Shaping a minibinder against a Geobacter STAS/SEC14 domain

An isoleucine near the end of a helix is the landmark of this site, with the starting binder's side chains gathered around it. It belongs to the target, a STAS/SEC14 domain-containing protein from Geobacter sp. FeAm09, and the binder is an 82-residue helical miniprotein. All structures and binding outcomes here are computed, and none has been measured.

Target sequence: MTILPHVHDTRSLTVFTAKGELTFDGQMAALRDFYNGTPTADVIWDLRMTSGNRISVVELRKIVVFIKQYADRRPPGRTALVSADNLDFGWGRVVEMYAEIENLPWHIRTFSSMSEATRWING

Starting binder: MSDYTAEEFKRLLLEQLEKQGEYVSPYAEAAKRLIREIDRKIRRAETVEELYDLLFEFMEKIIDIMRREHRREERRRRRRRR

Modelled complex:
């Protein structure tokens, strides 16, 4: 699994491009690097090139616990999840629901295209 | 920050469950049955602990449904390619 960040200097935006199978360890590594560095207000997770998602509900709960510990380090903003197939899109909808229930300080939404995600981030 | 009363949590869960129903079109029958079942249980729940148990039950079951339907769709695609 490969997750590569790219910071857009004009928008305070980080775009993560994920390839291969999405795993808990890979996701946590990217999140640790992001939150231990200088996190941007806005984030896009481009999941269109992933071949599957092995993150369990238990692991998702652990991910949320981790990011809540660092909530004050990230400016208020938005996180977009971009998926190419309906399984990844549906998984993103579950993440969106759980994030809302856990009252995370930034908004998470799932999209089927980068154009929609970028429009929401800028809008 | 997630310090809900049972009534607040119930309201939030029912609202989120409705949003999930709008998006489960590819998995419609099994997902709709699950949503109806969880809706009924949420309405009967009396404690925040019960509501968290229902949240996690929903998350586990809906992901299982989506994975099952994804495997079925992959099998259909492979047959078409052959």
């Amino acid at each position: 699994m490969t997750i590569l960040p790219h910071v857009h200097d004009t928008r305070s935006l980080t775009v993560f491009t994920a390839k291969g199978e999405l795993t808990f360890d890979g996701q946590m590594a990217a999140l640790r690097d992001f939150y231990n560095g200088t996190p941007t207000a806005d984030v896009i997770w481009d999941l269109r090139m992933t071949s599957g998602n092995r993150i369990s509900v238990v692991e998702l709960r652990k991910i949320v616990v981790f990011i809540k510990q660092y909530a004050d380090r990230r400016p208020p903003g938005r996180t977009a999840l971009v998926s190419a197939d309906n399984l990844d899109f549906g998984w993103g909808r579950v993440v969106e629901m759980y994030a809302e229930i856990e009252n995370l300080p930034w908004h998470i939404r799932t999209f089927s295209s980068m154009s929609e995600a970028t429009r929401w981030i800028n809008g | 920050m997630s310090d809900y009363t049972a009534e607040e949590f119930k309201r939030l869960l029912l609202e989120q469950l409705e949003k999930q129903g709008e998006y489960v079109s590819p998995y419609a029958e099994a997902a709709k049955r699950l949503i109806r079942e969880i809706d009924r249980k949420i309405r009967r729940a009396e404690t925040v602990e019960e509501l968290y148990d229902l949240l996690f039950e929903f998350m586990e079951k809906i992901i299982d449904i989506m994975r099952r339907e994804h495997r079925r769709e992959e099998r259909r695609r492979r047959r078409r390619r052959r």

The binder's first helix lies against target R93, M97, E100 and that isoleucine, I101. Its third helix runs from target I101 across Y98, V57, V94 and W91 to L87. Each step makes two swaps in the binder and is compared with the reference, the best design so far. Swaps are carried forward only when the result becomes the reference.

Step 1. What happens with Y27->A in the second helix and M59->A in the third?

Prediction: Affinity is expected to fall sharply. Binder M59 reaches target V57, V94 and Y98, whereas alanine loses Y98 and probably leaves this hydrophobic patch underfilled. Y27 only grazes target N86, and A27 has no lasting contact. Binder F56 picks up target V57, but the starting design remains the reference.

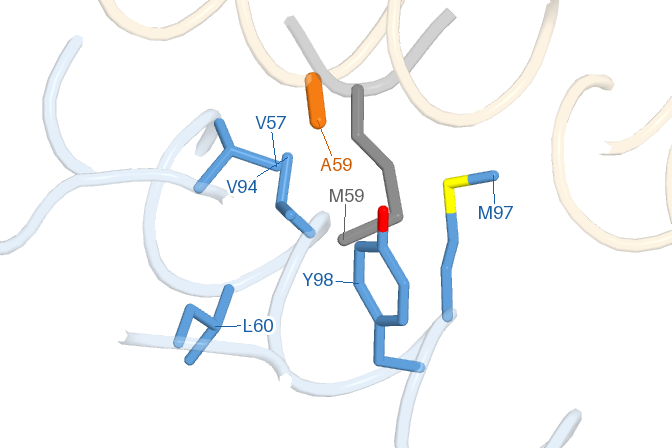
M59->A near target V57, V94 and Y98, with the old side chain gray, the new one orange and target residues blue. In every panel, a dashed line is a polar contact in that particular model; only those that persist from model to model count as bonds in the text.

Step 2. How does the first helix take L12->K and Q16->F?

Prediction: Predicted binding is greatly reduced. K12 trades leucine's contact with target I101 for a salt bridge to target E100, and F16 keeps M97 but loses E100 and I101. Binder Q20 also loses its hydrogen bond to the target R93 backbone, and both Q20 and F58 leave target M97. An exposed charge pair seems poor compensation for so much packing.

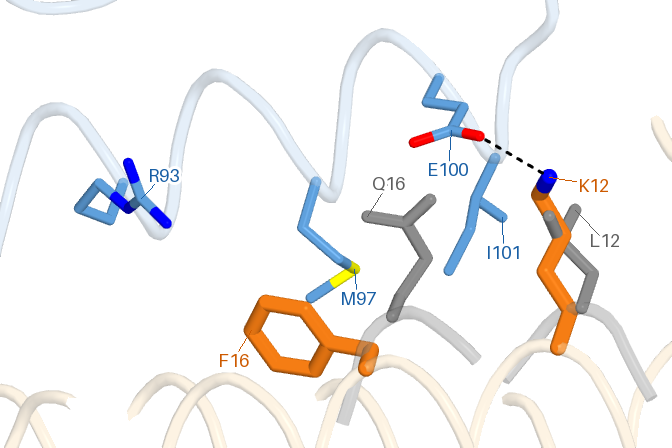
Q16->F and L12->K beside target M97, E100 and I101.

Step 3. What about Q16->R with R67->F in the third helix?

Prediction: Predicted affinity decreases. R16 forms a salt bridge with target E100 but loses I101. F67 still meets target L87, though its ring cannot supply arginine's hydrogen bond to the N53 backbone. Either loss may outweigh the new hydrogen bonds from binder S2 and Y52 to target I101 and E102, respectively.

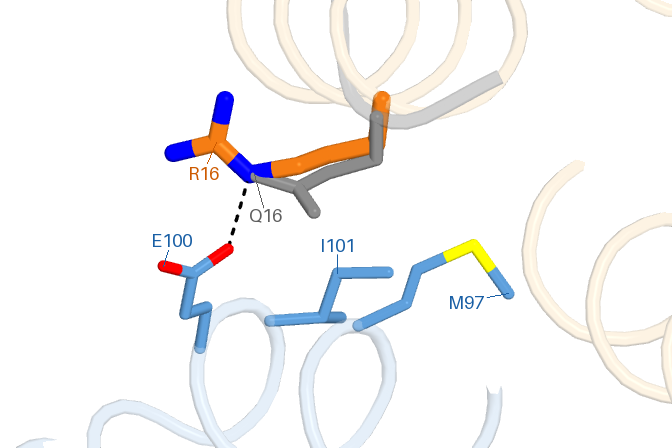
Q16->R with target M97, E100 and I101.

Step 4. What comes of M1->S at the N-terminus and Y52->W in the third helix?

Prediction: The pair is expected to enhance affinity. Binder Y52 only brushes target E102, while the broader tryptophan ring rests against both I101 and E102. S1 lightly touches target N103, where methionine had no lasting contact, and binder Y27 gains a hydrogen bond to the target N86 backbone. The added packing is a plausible cause, though neither swap is tested alone. This design becomes the reference.

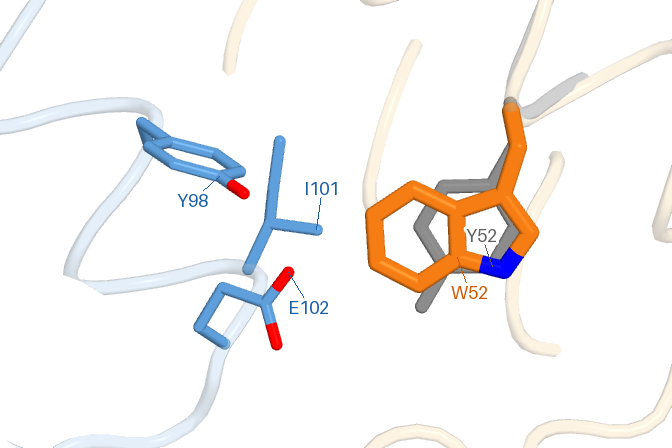
Y52->W beside target Y98, I101 and E102.

Step 5. How do L12->F and M66->A fare?

Prediction: Predicted binding is much weaker, and the model cannot place the binder reliably. In the reference, L12 touches target I101 and M66 lies over target G90. Glycine has no side chain, so alanine may be too short to reach it, while phenylalanine could crowd I101. Without a trustworthy structure, both ideas are conjecture.

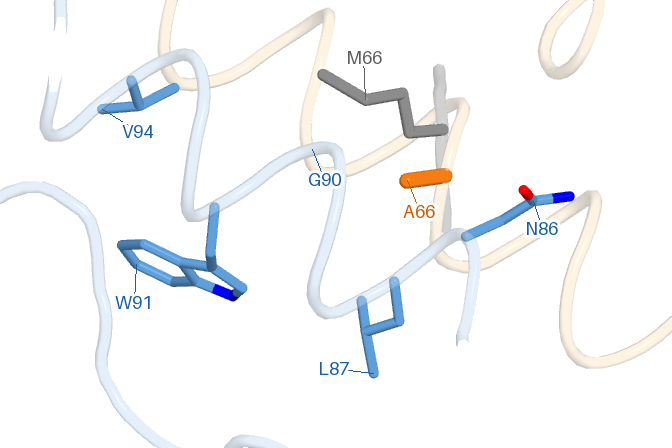
M66->A near target L87, G90 and W91.

Step 6. What follows from Y4->H in the N-terminal loop and F9->Y in the first helix?

Prediction: Predicted affinity drops steeply, again with no dependable binding geometry. Both original rings contact target I101, and Y4 also hydrogen-bonds to its backbone. Histidine has a shorter reach, and tyrosine at position 9 brings a hydroxyl into nonpolar surroundings, so either might unsettle this cluster.

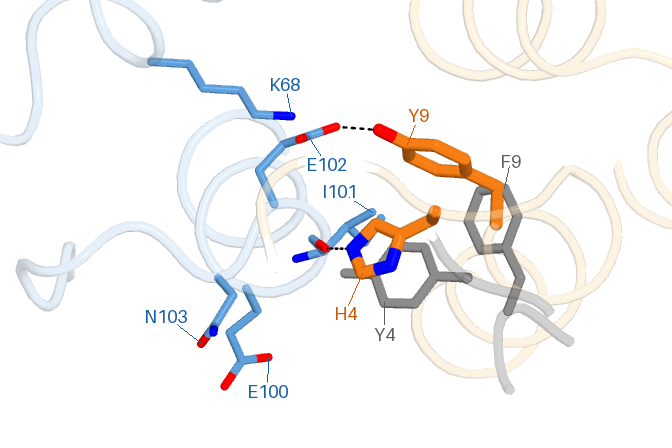
F9->Y and Y4->H around target E100, I101 and E102.

Step 7. What do L55->V and F58->Y do in the third helix?

Prediction: Predicted binding is essentially unchanged. The shorter V55 keeps target I101 but gives up M97 and Y98, while Y58 meets M97 as phenylalanine does. Binder Q16 loses target I101, and Y27 loses its hydrogen bond to target N86. The contacts do not explain why these losses cost so little. The reference stays.

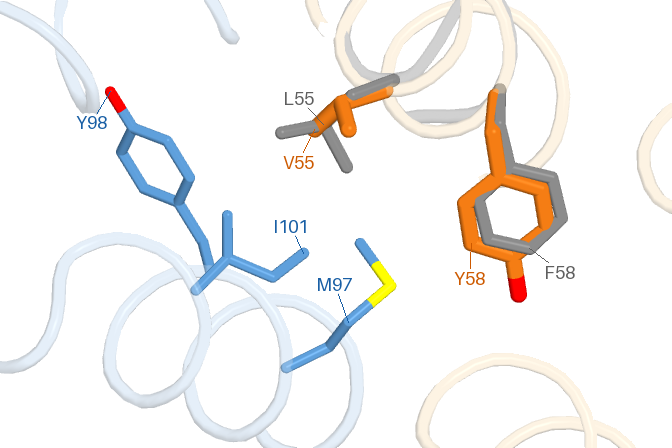
L55->V and F58->Y facing target M97, Y98 and I101.

Step 8. What is the effect of Y23->K in the first helix and F56->M in the third?

Prediction: A large loss of affinity is expected. Binder Y23 lies against target F89 and R93; lysine loses F89 and puts a positive charge near the arginine, which probably repels it. M56 keeps target R61 but exchanges Y98 for V57, giving up an aromatic pairing. Other binder residues move onto target F89, while Q20 loses its hydrogen bond to target R93 and W52 slips off target E102.

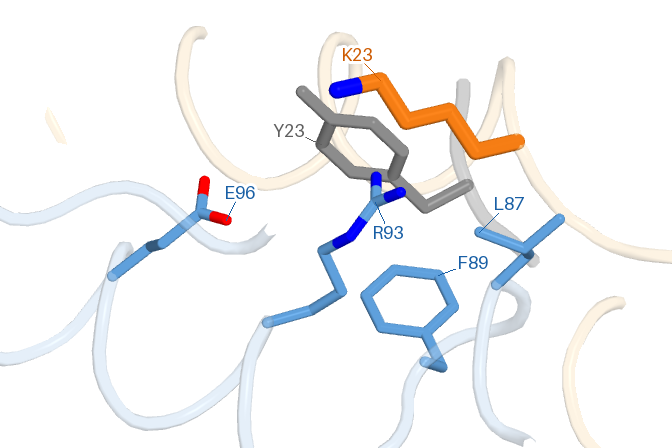
Y23->K near target F89 and R93.

Step 9. What if the third helix carries M59->I and M66->Q?

Prediction: Predicted binding is strongly reduced. I59 retains target V57, V94 and M97 but, like alanine earlier, misses Y98. This suggests that methionine's reach matters as well as its hydrophobicity. Q66 still covers target G90, though with a more polar group. Binder W52 and R67 also lose target E102 and L87, respectively.

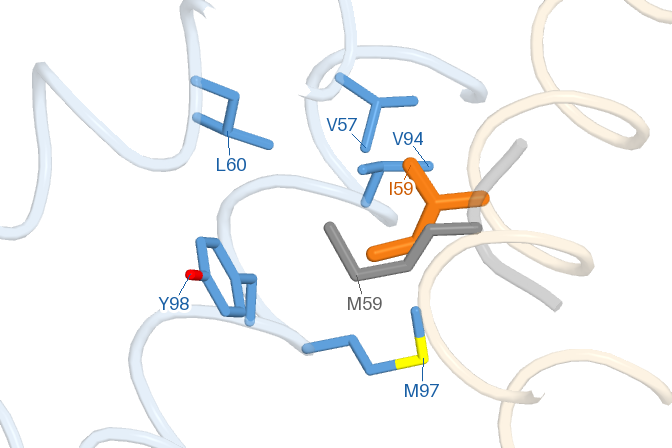
M59->I among target V57, V94, M97 and Y98.

Step 10. How does Y4->R combine with L12->F?

Prediction: Predicted affinity decreases sharply. R4 preserves the hydrogen bond to the target I101 backbone but loses tyrosine's packing there. F12 touches target E100 as well as I101, and binder Q16 shifts from nonpolar contact with E100 to a hydrogen bond. Both designs with F12 fare badly, hinting that the ring is too bulky, but each includes another swap.

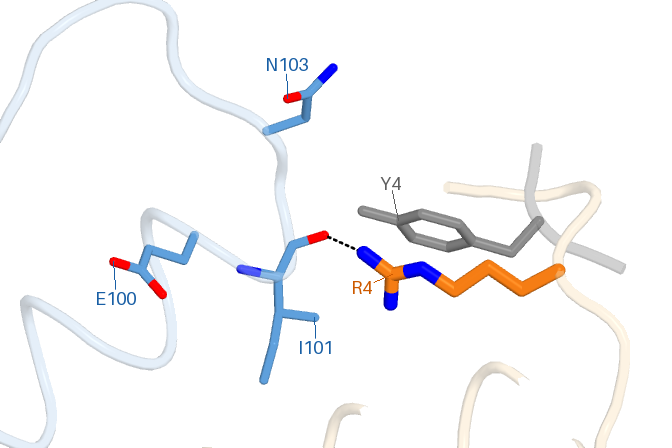
Y4->R beside target E100, I101 and N103.

Step 11. What happens with S1->H and, in the third helix, H70->D?

Prediction: These swaps are expected to reduce affinity. H1 skims target K68 and E102 instead of N103, and D70 keeps histidine's contact with target L87. Such small changes explain little, although a carboxylate may be unwelcome beside that leucine and the nearby acidic target D85.

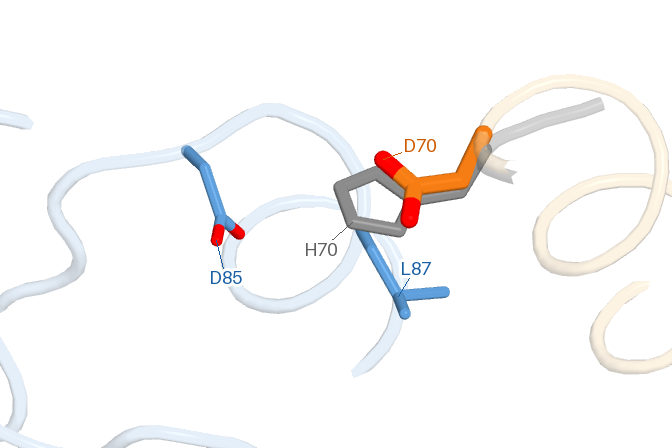
H70->D with target D85 and L87.

Step 12. What about the charge changes L12->E and E60->K?

Prediction: Predicted binding is far weaker, and no reliable complex emerges. Glutamate would replace the leucine on target I101 with a negative charge close to target E100. Binder E60 touches target V57 in the reference, and lysine there might be repelled by target R61. Both explanations are tentative.

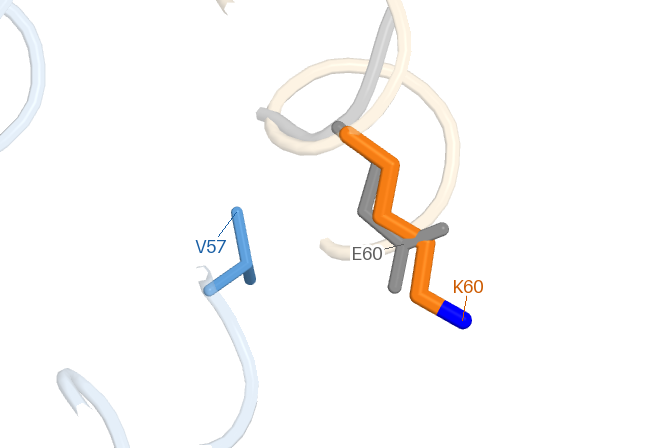
E60->K near target V57, with the variant overlaid on the earlier design's pose.

Step 13. How do Y4->F and M66->W compare with the reference?

Prediction: Predicted affinity decreases. Without the hydroxyl, F4 loses the hydrogen bond to the target I101 backbone and only grazes that residue. W66 covers target G90 as methionine does, so its bulk wins no new partner, and binder Y27 loses its hydrogen bond to target N86. Tyrosine may suit position 4 because it offers a ring and a donor together.

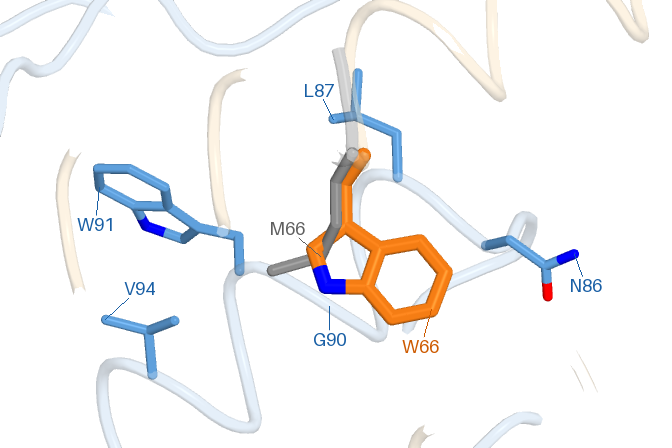
M66->W near target L87, G90 and W91.

Step 14. What comes of Q16->L and Y27->F?

Prediction: Predicted binding is reduced. L16 keeps glutamine's contacts with target M97, E100 and I101. F27 rests against target N86 but no longer hydrogen-bonds to its backbone, and binder M59 loses target M97. Both swaps remove polar groups, which may be useful along this partly polar rim.

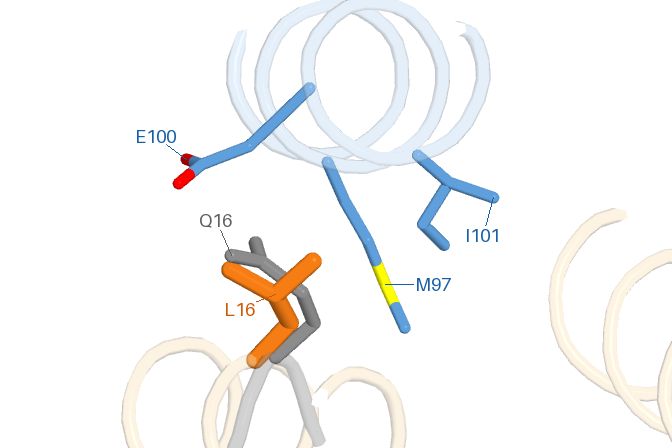
Q16->L against target M97, E100 and I101.

Step 15. What follows from K19->W in the first helix and M59->V?

Prediction: Affinity is expected to fall steeply, and the binder's placement becomes uncertain. In the reference, K19 only brushes target R93, whereas M59 spans target V57, V94, M97 and Y98. Valine is probably too short, consistent with the alanine and isoleucine results, though the bulky W19 could also be responsible.

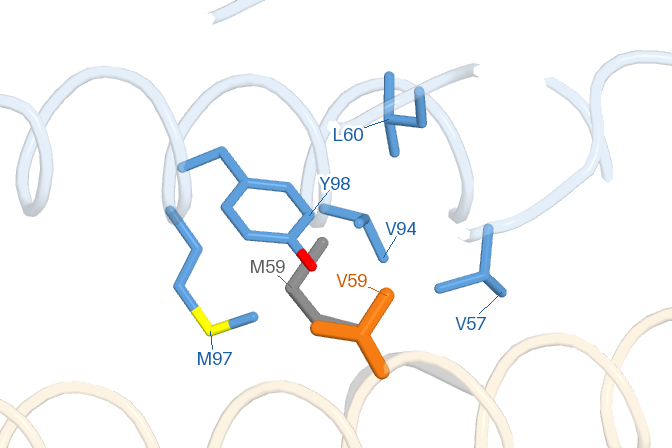
M59->V amid target V57, V94, M97 and Y98.

Step 16. What do W52->V and R67->F do together?

Prediction: Predicted affinity decreases greatly. V52 has no lasting contact where tryptophan covers target I101 and E102. F67 forfeits arginine's hydrogen bonds to the target N53 and I55 backbones and merely skims R54 and L87. Binder Y27 and L55 also lose their links to target N86 and M97, respectively. Both ends of the third helix appear to loosen.

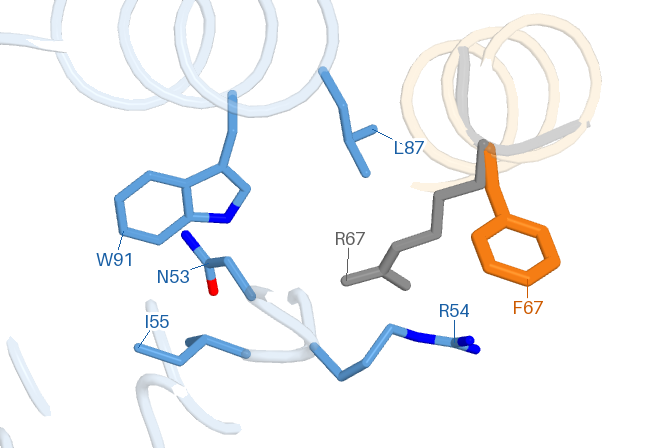
R67->F near target N53, R54, I55 and L87.

Step 17. What is the effect of S2->P in the N-terminal loop and V24->F in the first helix?

Prediction: Predicted binding is improved. Binder V24 has no lasting target contact, but phenylalanine reaches G90, R93 and V94, plausibly filling the space beside the glycine. P2 settles against target E102, which serine only brushes, and may stiffen the loop. Binder S1 gains a hydrogen bond to target E102 and P26 meets target N86, while Y27 loses its hydrogen bond to N86. The two swaps' contributions cannot be separated, and both enter the reference.

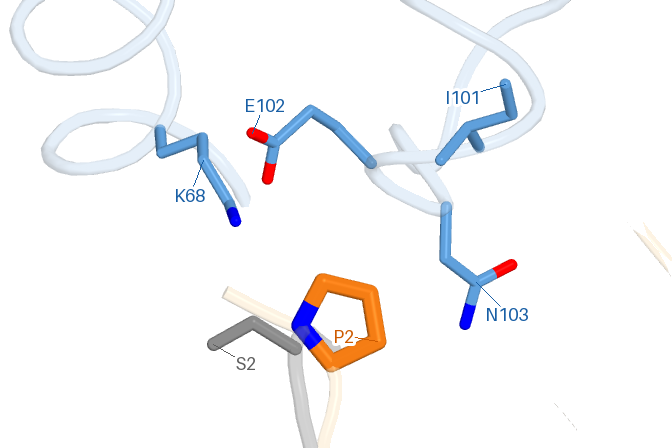
S2->P beside target K68, I101, E102 and N103.

The best design overall is the one from step 17, carrying M1->S, S2->P, V24->F and Y52->W. Its predicted binding is far better than the starting design's, and its interface is modelled with confidence.

Final binder: SPDYTAEEFKRLLLEQLEKQGEYFSPYAEAAKRLIREIDRKIRRAETVEELWDLLFEFMEKIIDIMRREHRREERRRRRRRR

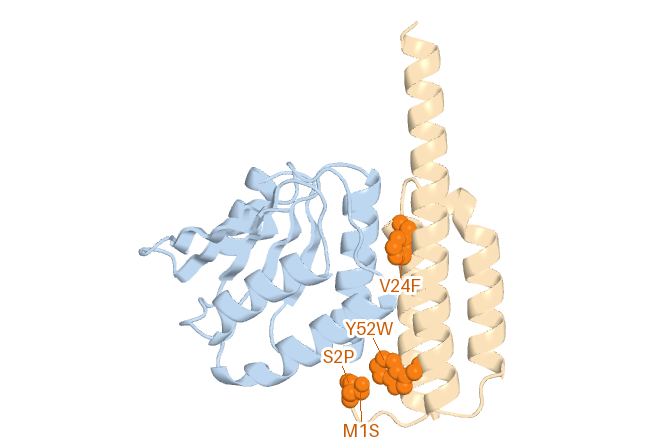
The whole final complex, with the target pale blue, the binder pale orange and side chains that differ from the start as orange spheres.

What does this target want from a binder?

The predictions favor broad hydrophobic coverage of its helical face, although paired swaps leave each position's share uncertain. Target I101 is best surrounded by binder F9, L12, L13 and a large ring such as W52. The patch of target V57, V94 and Y98 suits a long, flexible M59, flanked by aromatic F56 and aliphatic I63. Around target G90 and R93, the favored set is aromatic Y23 and F24 with M66. Binder positions 55 and 58 tolerate the conservative pair tried.

At the edges, the predictions favor hydrogen-bonding side chains: binder Y4 for the target I101 backbone, Q16 for target E100 and R67 for the target N53 backbone. They disfavor shortening or branching at binder position 59, charge or bulk at 12, a small residue at 52, lysine beside target R93, aspartate near target D85, and giving up contact with target I101 for a salt bridge to E100.